Side-chain changes in a nanobody modelled against Entamoeba riboflavin kinase

Target sequence: MQTTIKGNVVKGFQRGRTIGYPTANINPTIELEQGVYYGQVKLMGKVYHAAISVGKNPTFCLKNIVVEVHIFEQFKDEFYGEEIEVKIMKFLRGMKKVNGIDELKKMISNDCNIIENEIIPNTPLINITDF

Starting nanobody (VHH): EVQLVESGGGLVQAGGSLRLSCAASGFTLGDFNVYWYRQAPGKEREWVAAITSDGITAYADSVKGRFTISRDNSKNTVYLQMNSLKPEDTAVYYCNVRLTIFGVELKPYWGQGTQVTVSS

Modelled complex:
């Protein structure tokens, strides 16, 4: 099942930049199974491959679902406030709990490796006019 | 190696002040929400204060107005300034870090604690 989420890039409570995994955060209006997905995003007139996580925000008992998007592209500038449209395409795994920061980094790196080496080469980007 | 170390505890008279430090090595503390807890002898560990990675602070009612949590990312350290100390503030003080990011939740990672003793 393919799900589309629309919104604006907002500052999140977590960025992932310092652990080598920068993300754009979106507050979704729909409920999704929590976990990590592969998908594609439309941002500033282009379509990109992305890793998407759907989970609860743990800060100060906030209950809202947060969507974190890692775009497989290097950007020089921040793009907070820009409209972003996310198409969620493939479920990769559920939420995981880990005991150490090294294990956390390994798990995220593994997700990115799967997407980059196994999914992206076999998954063409959706034409922007069809997005 | 990843470490989280509390320091700055000691013996102080009622009405005095102490500043506790929670210093990290092996990771960047600024990405994490940092929490202070305390545990008095014979009691359960209780939350005292928190600061988010974005700088939002919160305090337990018992310390509000007397304690201030702050963050210095250039020193990879979070501080707890404790003023107007009372004998009931006597406890071992612990910091921990929490993070949930990209489908991964880090279980709370605790420091070893630092003793604060407030004499009457």

The starting design meets Entamoeba riboflavin kinase mainly through CDR3. Binder Phe102 sits in a pocket lined by target Thr23, Val36, Ala51, Ile52, Ser53, Glu68, His70 and Ile108, while binder residues 103 to 107 form backbone hydrogen bonds along target Lys96 to Val98. CDR1 touches target Thr18, Thr59 and Ile101, and CDR2 rests against target Phe60. Numbering is sequential along each chain and follows no antibody scheme. All structures and binding verdicts come from computed models of the interface, not from measurement.

1. The first round puts lysine in place of binder Phe32, alanine in place of Val104 and serine in place of Leu106. The old residues touch target Ile101 (from position 32), Val98, Leu104 and Met107 (from 104), and Val98 and Gly100 (from 106). The variant is expected to be a much weaker binder and is dropped. It cannot be placed reliably on the target, perhaps because so much hydrophobic surface disappears at once.

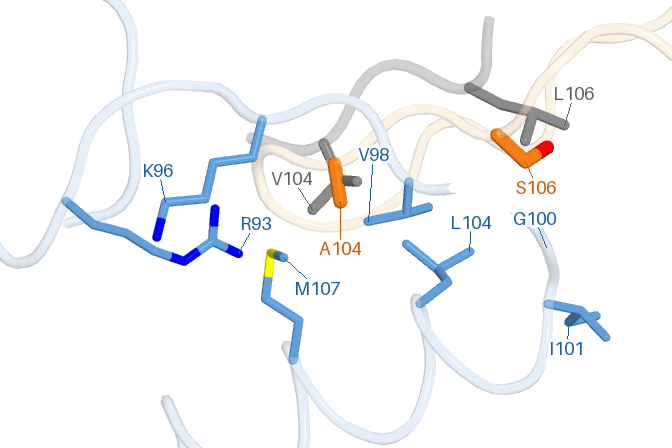
Binder Ala104 and Ser106 near target Val98, Leu104 and Met107, with old side chains gray, new ones orange and target residues blue. In every panel, a dashed line is a polar contact in that particular model; the discussion ignores those that don't recur across predictions.

2. Proline goes in place of binder Ala50, beside target Phe60; isoleucine in place of the pocket residue Phe102; and serine in place of Gly103, whose backbone bonds to target Arg93 and Lys96. The combination is predicted to be strongly deleterious, and the starting design stays. No dependable complex emerges. Proline could distort CDR2, or the branched isoleucine and added serine side chain could crowd the CDR3 tip.

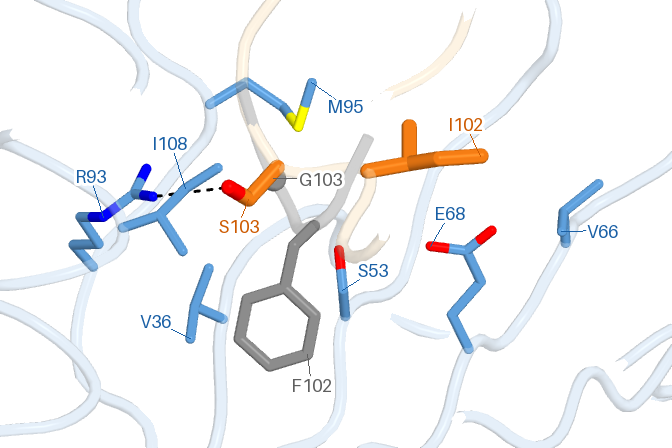
Binder Ile102 and Ser103 with target Val36, Ser53, Glu68 and Arg93.

3. This round places isoleucine at binder Val104 and glutamate at Leu106, both neighbors of target Val98, and methionine at Tyr109, which has no lasting contact. It scores far below the starting design and is discarded. The binding mode is uncertain, though a charge on the nonpolar patch under position 106 is a plausible liability.

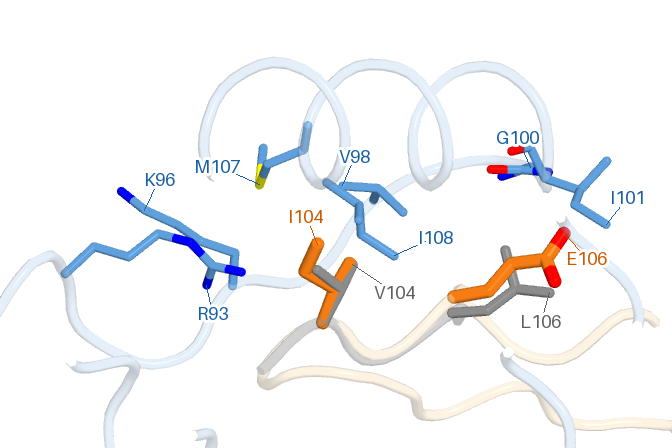
Binder Ile104 and Glu106 with target Val98, Gly100 and Met107.

4. Phenylalanine stands in place of binder Thr100, which touches target Pro58, and glutamate in place of Phe102 in the pocket. The pair is computed to be highly unfavorable and is not kept. The model settles on no arrangement. Burying a carboxylate near target Glu68 would probably be costly, although the bulk at 100 may also matter.

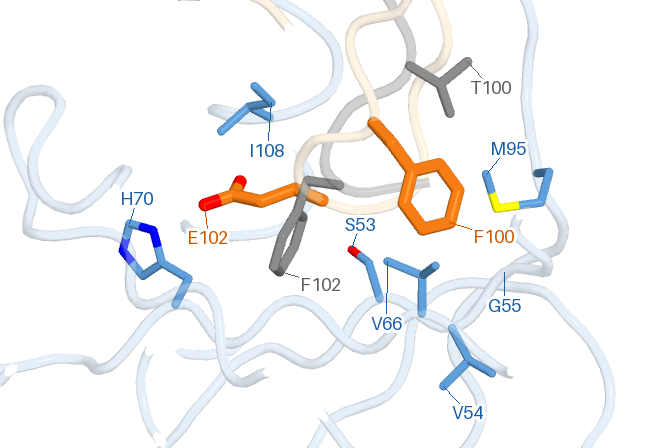
Binder Phe100 and Glu102 with target Ser53, His70 and Met95.

5. The changes are aspartate in place of binder Asn33, which hydrogen-bonds to target Thr59, and methionine in place of Phe102. This variant is expected to be a stronger binder and becomes the best design so far. Asp33 keeps the hydrogen bond and adds a salt bridge to target Arg15. Met102 occupies much of the same pocket and retains the backbone bonds to target Glu68 and Arg93. Either the new charge pair or the flexible nonpolar side chain could account for the gain.

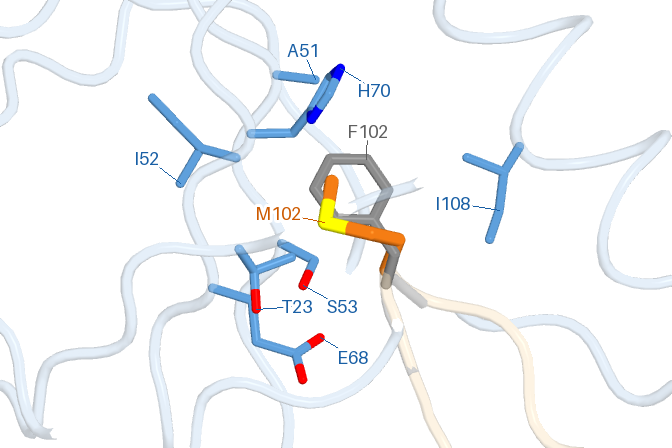
Methionine in place of binder Phe102, with target Thr23, Ala51, His70 and Ile108.

6. Isoleucine is tried in place of binder Asp31, a hydrogen-bond partner of target Thr18, with alanine in place of Val104, which lies against target Val98 and Leu104. The pair is predicted to be beneficial and is carried forward. Ile31 rests on target Arg15 and Thr18, while Ala104 keeps only target Leu104. Nonpolar cover over this helix may outweigh the lost contacts, which include the bond from binder Asp33 to target Thr59.

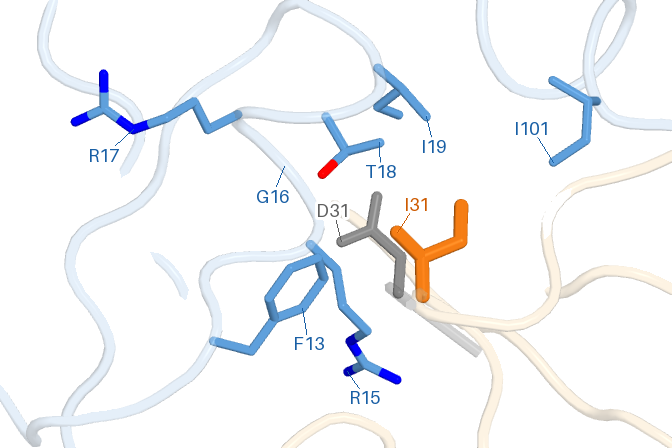
Isoleucine in place of binder Asp31, with target Arg15, Thr18 and Ile19.

7. At the CDR3 tip, glutamine goes in place of the pocket-filling Met102 and aspartate in place of Gly103, still bonded to target Arg93 and Lys96. By the model, the variant is far less likely to bind, and it is set aside. No trustworthy structure results; two polar groups may be hard to bury in this confined site.

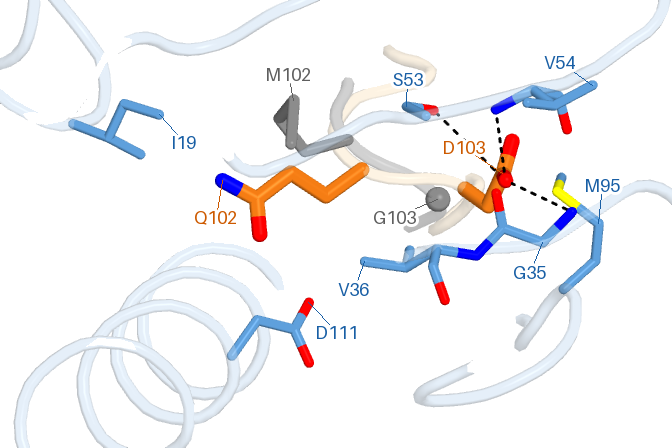
Binder Gln102 and Asp103 with target Val36, Ser53 and Met95.

8. Three aromatics enter the binder: phenylalanine in place of Ala50 (beside target Phe60), tyrosine in place of Asp54 (beside target Gly12) and tryptophan in place of Gly103. The result scores far below the best design so far and is dropped. Its position on the target is unresolved. Tryptophan in a space that held glycine is a likely obstacle, but is not tested alone.

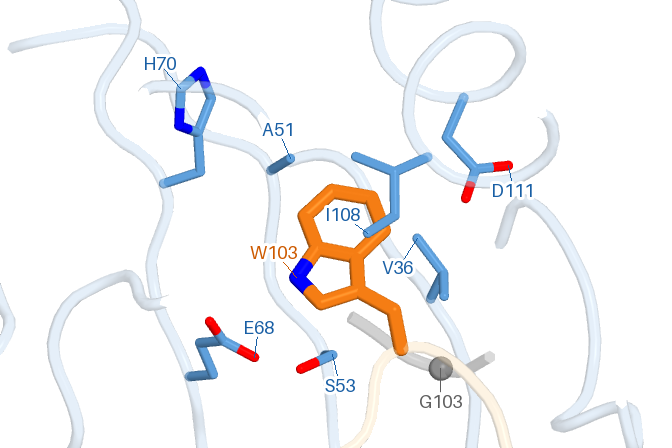
Tryptophan in place of binder Gly103, with target Val36, Ser53 and His70.

9. Serine goes in place of binder Thr100, now only grazing the target; glutamate in place of Ala104, next to target Leu104; and glycine in place of Lys107, which touches target Lys97 and hydrogen-bonds to Val98 and Asn99. The set is computed to be unfavorable and is not adopted. Glu104 gains a salt bridge to target Arg93, but lies among nonpolar residues and near the like charge of target Asp111. Gly107 loses both hydrogen bonds. These costs plausibly exceed the benefit of the bridge.

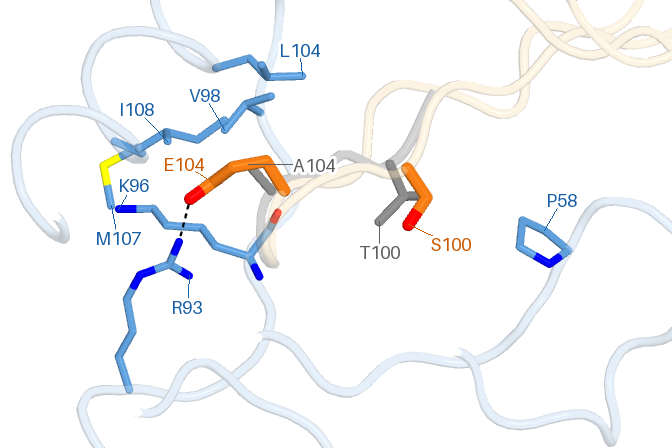
Binder Ser100 and Glu104 with target Pro58, Arg93 and Met107.

10. The binder receives alanine in place of the noncontacting Thr57, leucine in place of Ala58 (against target Phe60) and leucine in place of Ile101 (against target Arg15, Ile19 and Ile108). The effect is predicted to be neutral, so the round 6 design stays. Leu58 touches target Thr59 instead, and Leu101 meets Gly16, Ile19, Leu104 and Ile108. The two isomers at 101 appear to fill the space similarly.

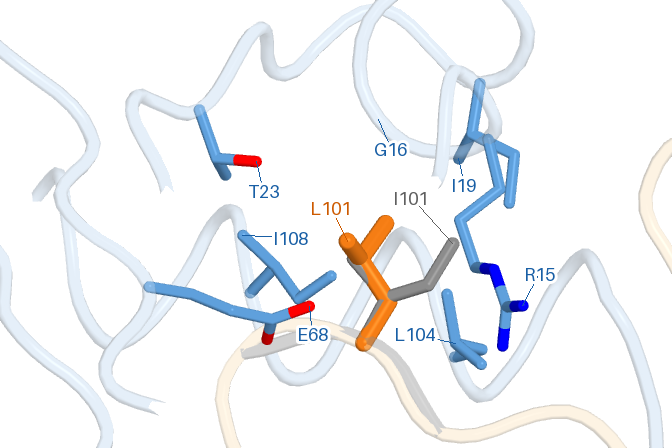
Leucine in place of binder Ile101, with target Gly16, Ile19 and Ile108.

11. This round has alanine in place of binder Val34, which lacks target contacts; glutamine in place of the lightly engaged Thr100; and isoleucine in place of Glu105, which touches target Lys97 and pairs with the backbone of Lys96 and Val98. The variant is more likely to bind, by the model, and all three changes are retained. Gln100 hydrogen-bonds to the backbone of target Lys56 and touches Pro58 and Met95. Ile105 preserves the pairing and also reaches Met95. Longer reach at 100 and a nonpolar, strand-favoring residue at 105 may both help.

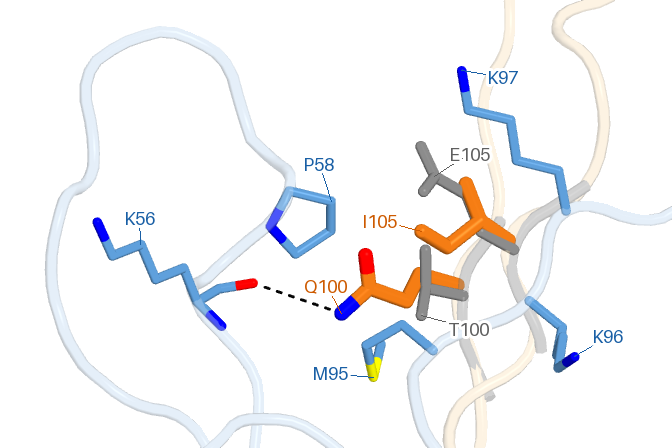
Binder Gln100 and Ile105 with target Lys56, Pro58, Met95 and Lys97.

12. Tyrosine is put in place of binder Phe32, which touches target Ile101, and phenylalanine in place of Tyr35, which leans on target Phe60 and hydrogen-bonds to its backbone. A weaker binder is expected, and the changes are dropped. Tyr32 has no persistent contact, and Phe35, lacking the hydroxyl, touches only target Thr59. Either loss could be responsible.

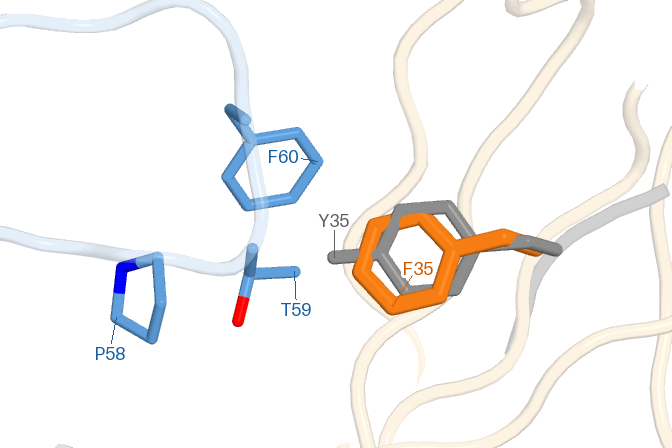
Phenylalanine in place of binder Tyr35, with target Pro58, Thr59 and Phe60.

13. Phenylalanine in place of binder Tyr35 returns, with alanine in place of Ser53, a hydrogen-bond partner of target Arg15, and lysine in place of Gly103. The trio is predicted to be strongly deleterious and is discarded. Both hydroxyl bonds vanish. Lys103 keeps its backbone bonds but presses against target Val54, Gly55 and Met95, while binder Gln100 loses its hold on target Lys56 and Met95. The lysine may be competing with the glutamine for space.

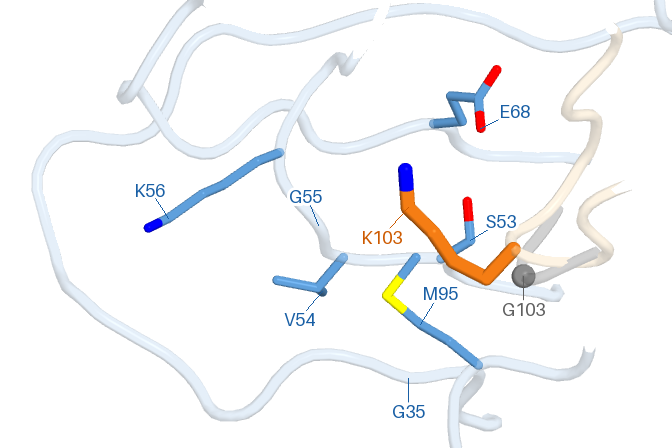
Lysine in place of binder Gly103, with target Val54, Gly55 and Met95.

14. Tyrosine in place of binder Phe32 is now paired with valine in place of Ala104, whose only partner is target Leu104. The variant scores level with the best design so far, which stands. Tyr32 again loses target Ile101, while Val104 adds target Val98 and Met107. The effects may cancel or both be small; if small, the loss in round 12 points to position 35.

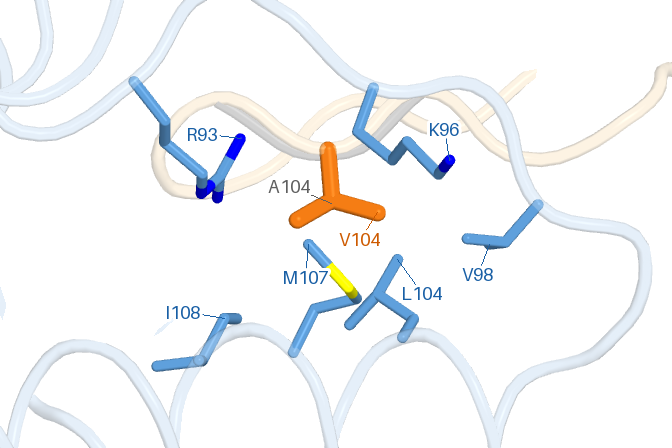
Valine in place of binder Ala104, with target Val98, Leu104 and Met107.

15. Methionine goes in place of binder Ile101, against target Arg15 and Ile19, and asparagine in place of Ile105, against target Met95 and Lys97. Computed binding is essentially unchanged, and neither change is kept. Met101 adds target Leu104, whereas Asn105 holds only its backbone bonds, and binder Asp33 loses its salt bridge. Gains and losses may offset, with the backbone doing much of the work at 105.

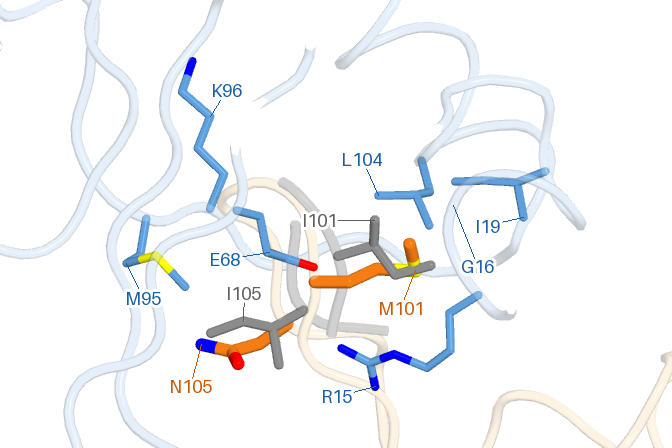
Binder Met101 and Asn105 with target Arg15, Ile19, Met95 and Lys96.

16. The changes are serine in place of the noncontacting binder Gly30, phenylalanine in place of Ile101 and valine in place of Ala104; the last two touch target Arg15 and Ile19, and Leu104, respectively. The set is computed to be favorable and becomes the best design so far. Phe101 extends to target Gly16, Tyr21, Thr23, Glu68 and Ile108, Val104 regains target Val98 and Met107, and Ser30 stays clear. The ring probably fills space that aliphatic residues leave empty, although its contribution is not isolated.

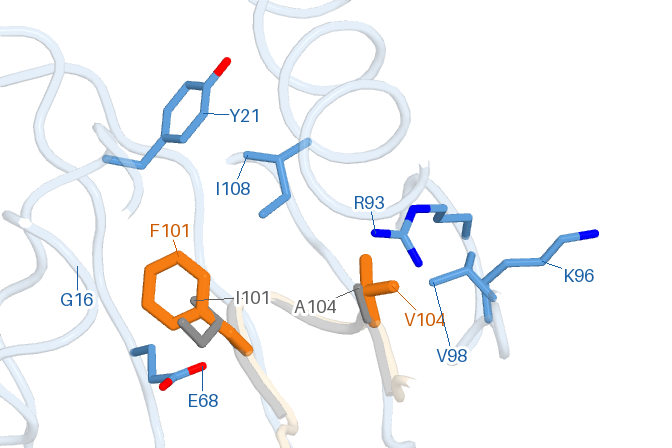
Binder Phe101 and Val104 with target Gly16, Tyr21, Glu68 and Val98.

17. Leucine is put in place of binder Ile31, on target Arg15, Thr18 and Ile19, and isoleucine in place of Leu106, which spans target Val98 to Ile101. The variant scores below the best design so far and is not kept. Leu31 trades its packing against Arg15 for a backbone hydrogen bond and reaches target Ile101. Ile106 gains target Leu104 but leaves Val98 and Asn99. Since these are isomer swaps, side-chain shape is the likely explanation.

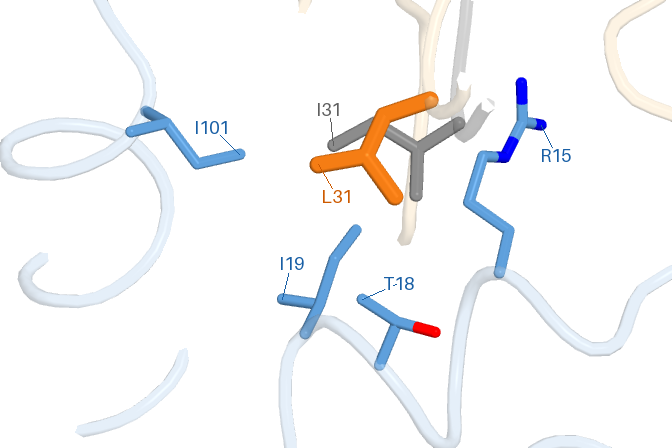
Leucine in place of binder Ile31, with target Arg15, Thr18 and Ile19.

18. Glycine goes in place of binder Phe32, beside target Ile101; proline in place of Leu106; and serine in place of Tyr109, which brushes target Asn99 to Ile101. The variant is expected to be a much weaker binder and is dropped. Gly32 and Ser109 make no lasting contact, and Pro106 touches only target Gly100 and Leu104. Uncovering target Ile101 probably hurts, and proline may also strain the paired backbone.

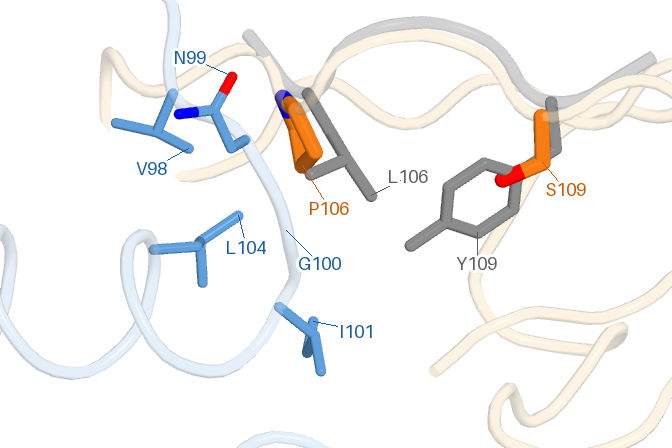
Binder Pro106 and Ser109 with target Val98, Gly100 and Ile101.

The best design overall comes from round 16. It scores far above the start, with a confidently modelled interface, and carries Ser30, Ile31, Asp33, Ala34, Gln100, Phe101, Met102 and Ile105, with Val104 restored.

Final nanobody: EVQLVESGGGLVQAGGSLRLSCAASGFTLSIFDAYWYRQAPGKEREWVAAITSDGITAYADSVKGRFTISRDNSKNTVYLQMNSLKPEDTAVYYCNVRLQFMGVILKPYWGQGTQVTVSS

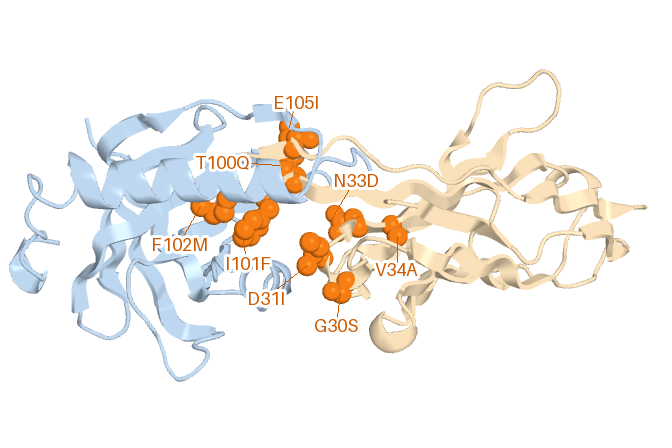
The final complex, with the target pale blue, the binder pale orange and side chains that differ from the start as orange spheres.

For this target, the predictions favor a nonpolar CDR3 tip followed by a backbone paired with target Lys96 to Val98. On the binder, they favor an aromatic ring at 101 reaching target Ile19 and Tyr21, methionine or phenylalanine in the pocket at 102, glycine at 103, valine or alanine at 104, and leucine at 106. Glutamine at 100 reaches the backbone of target Lys56, Lys107 extends the pairing, and position 105 appears more permissive. Around target Arg15, the favored binder residues are isoleucine at 31, aspartate at 33 and serine at 53, with Phe32 and Tyr35 best retained at the flanks.

The predictions argue against polar residues at 102, any side chain at 103, a negative charge at 104 and replacement of Leu106. Because every round combines changes, these preferences are inferences from recurring patterns and modelled contacts.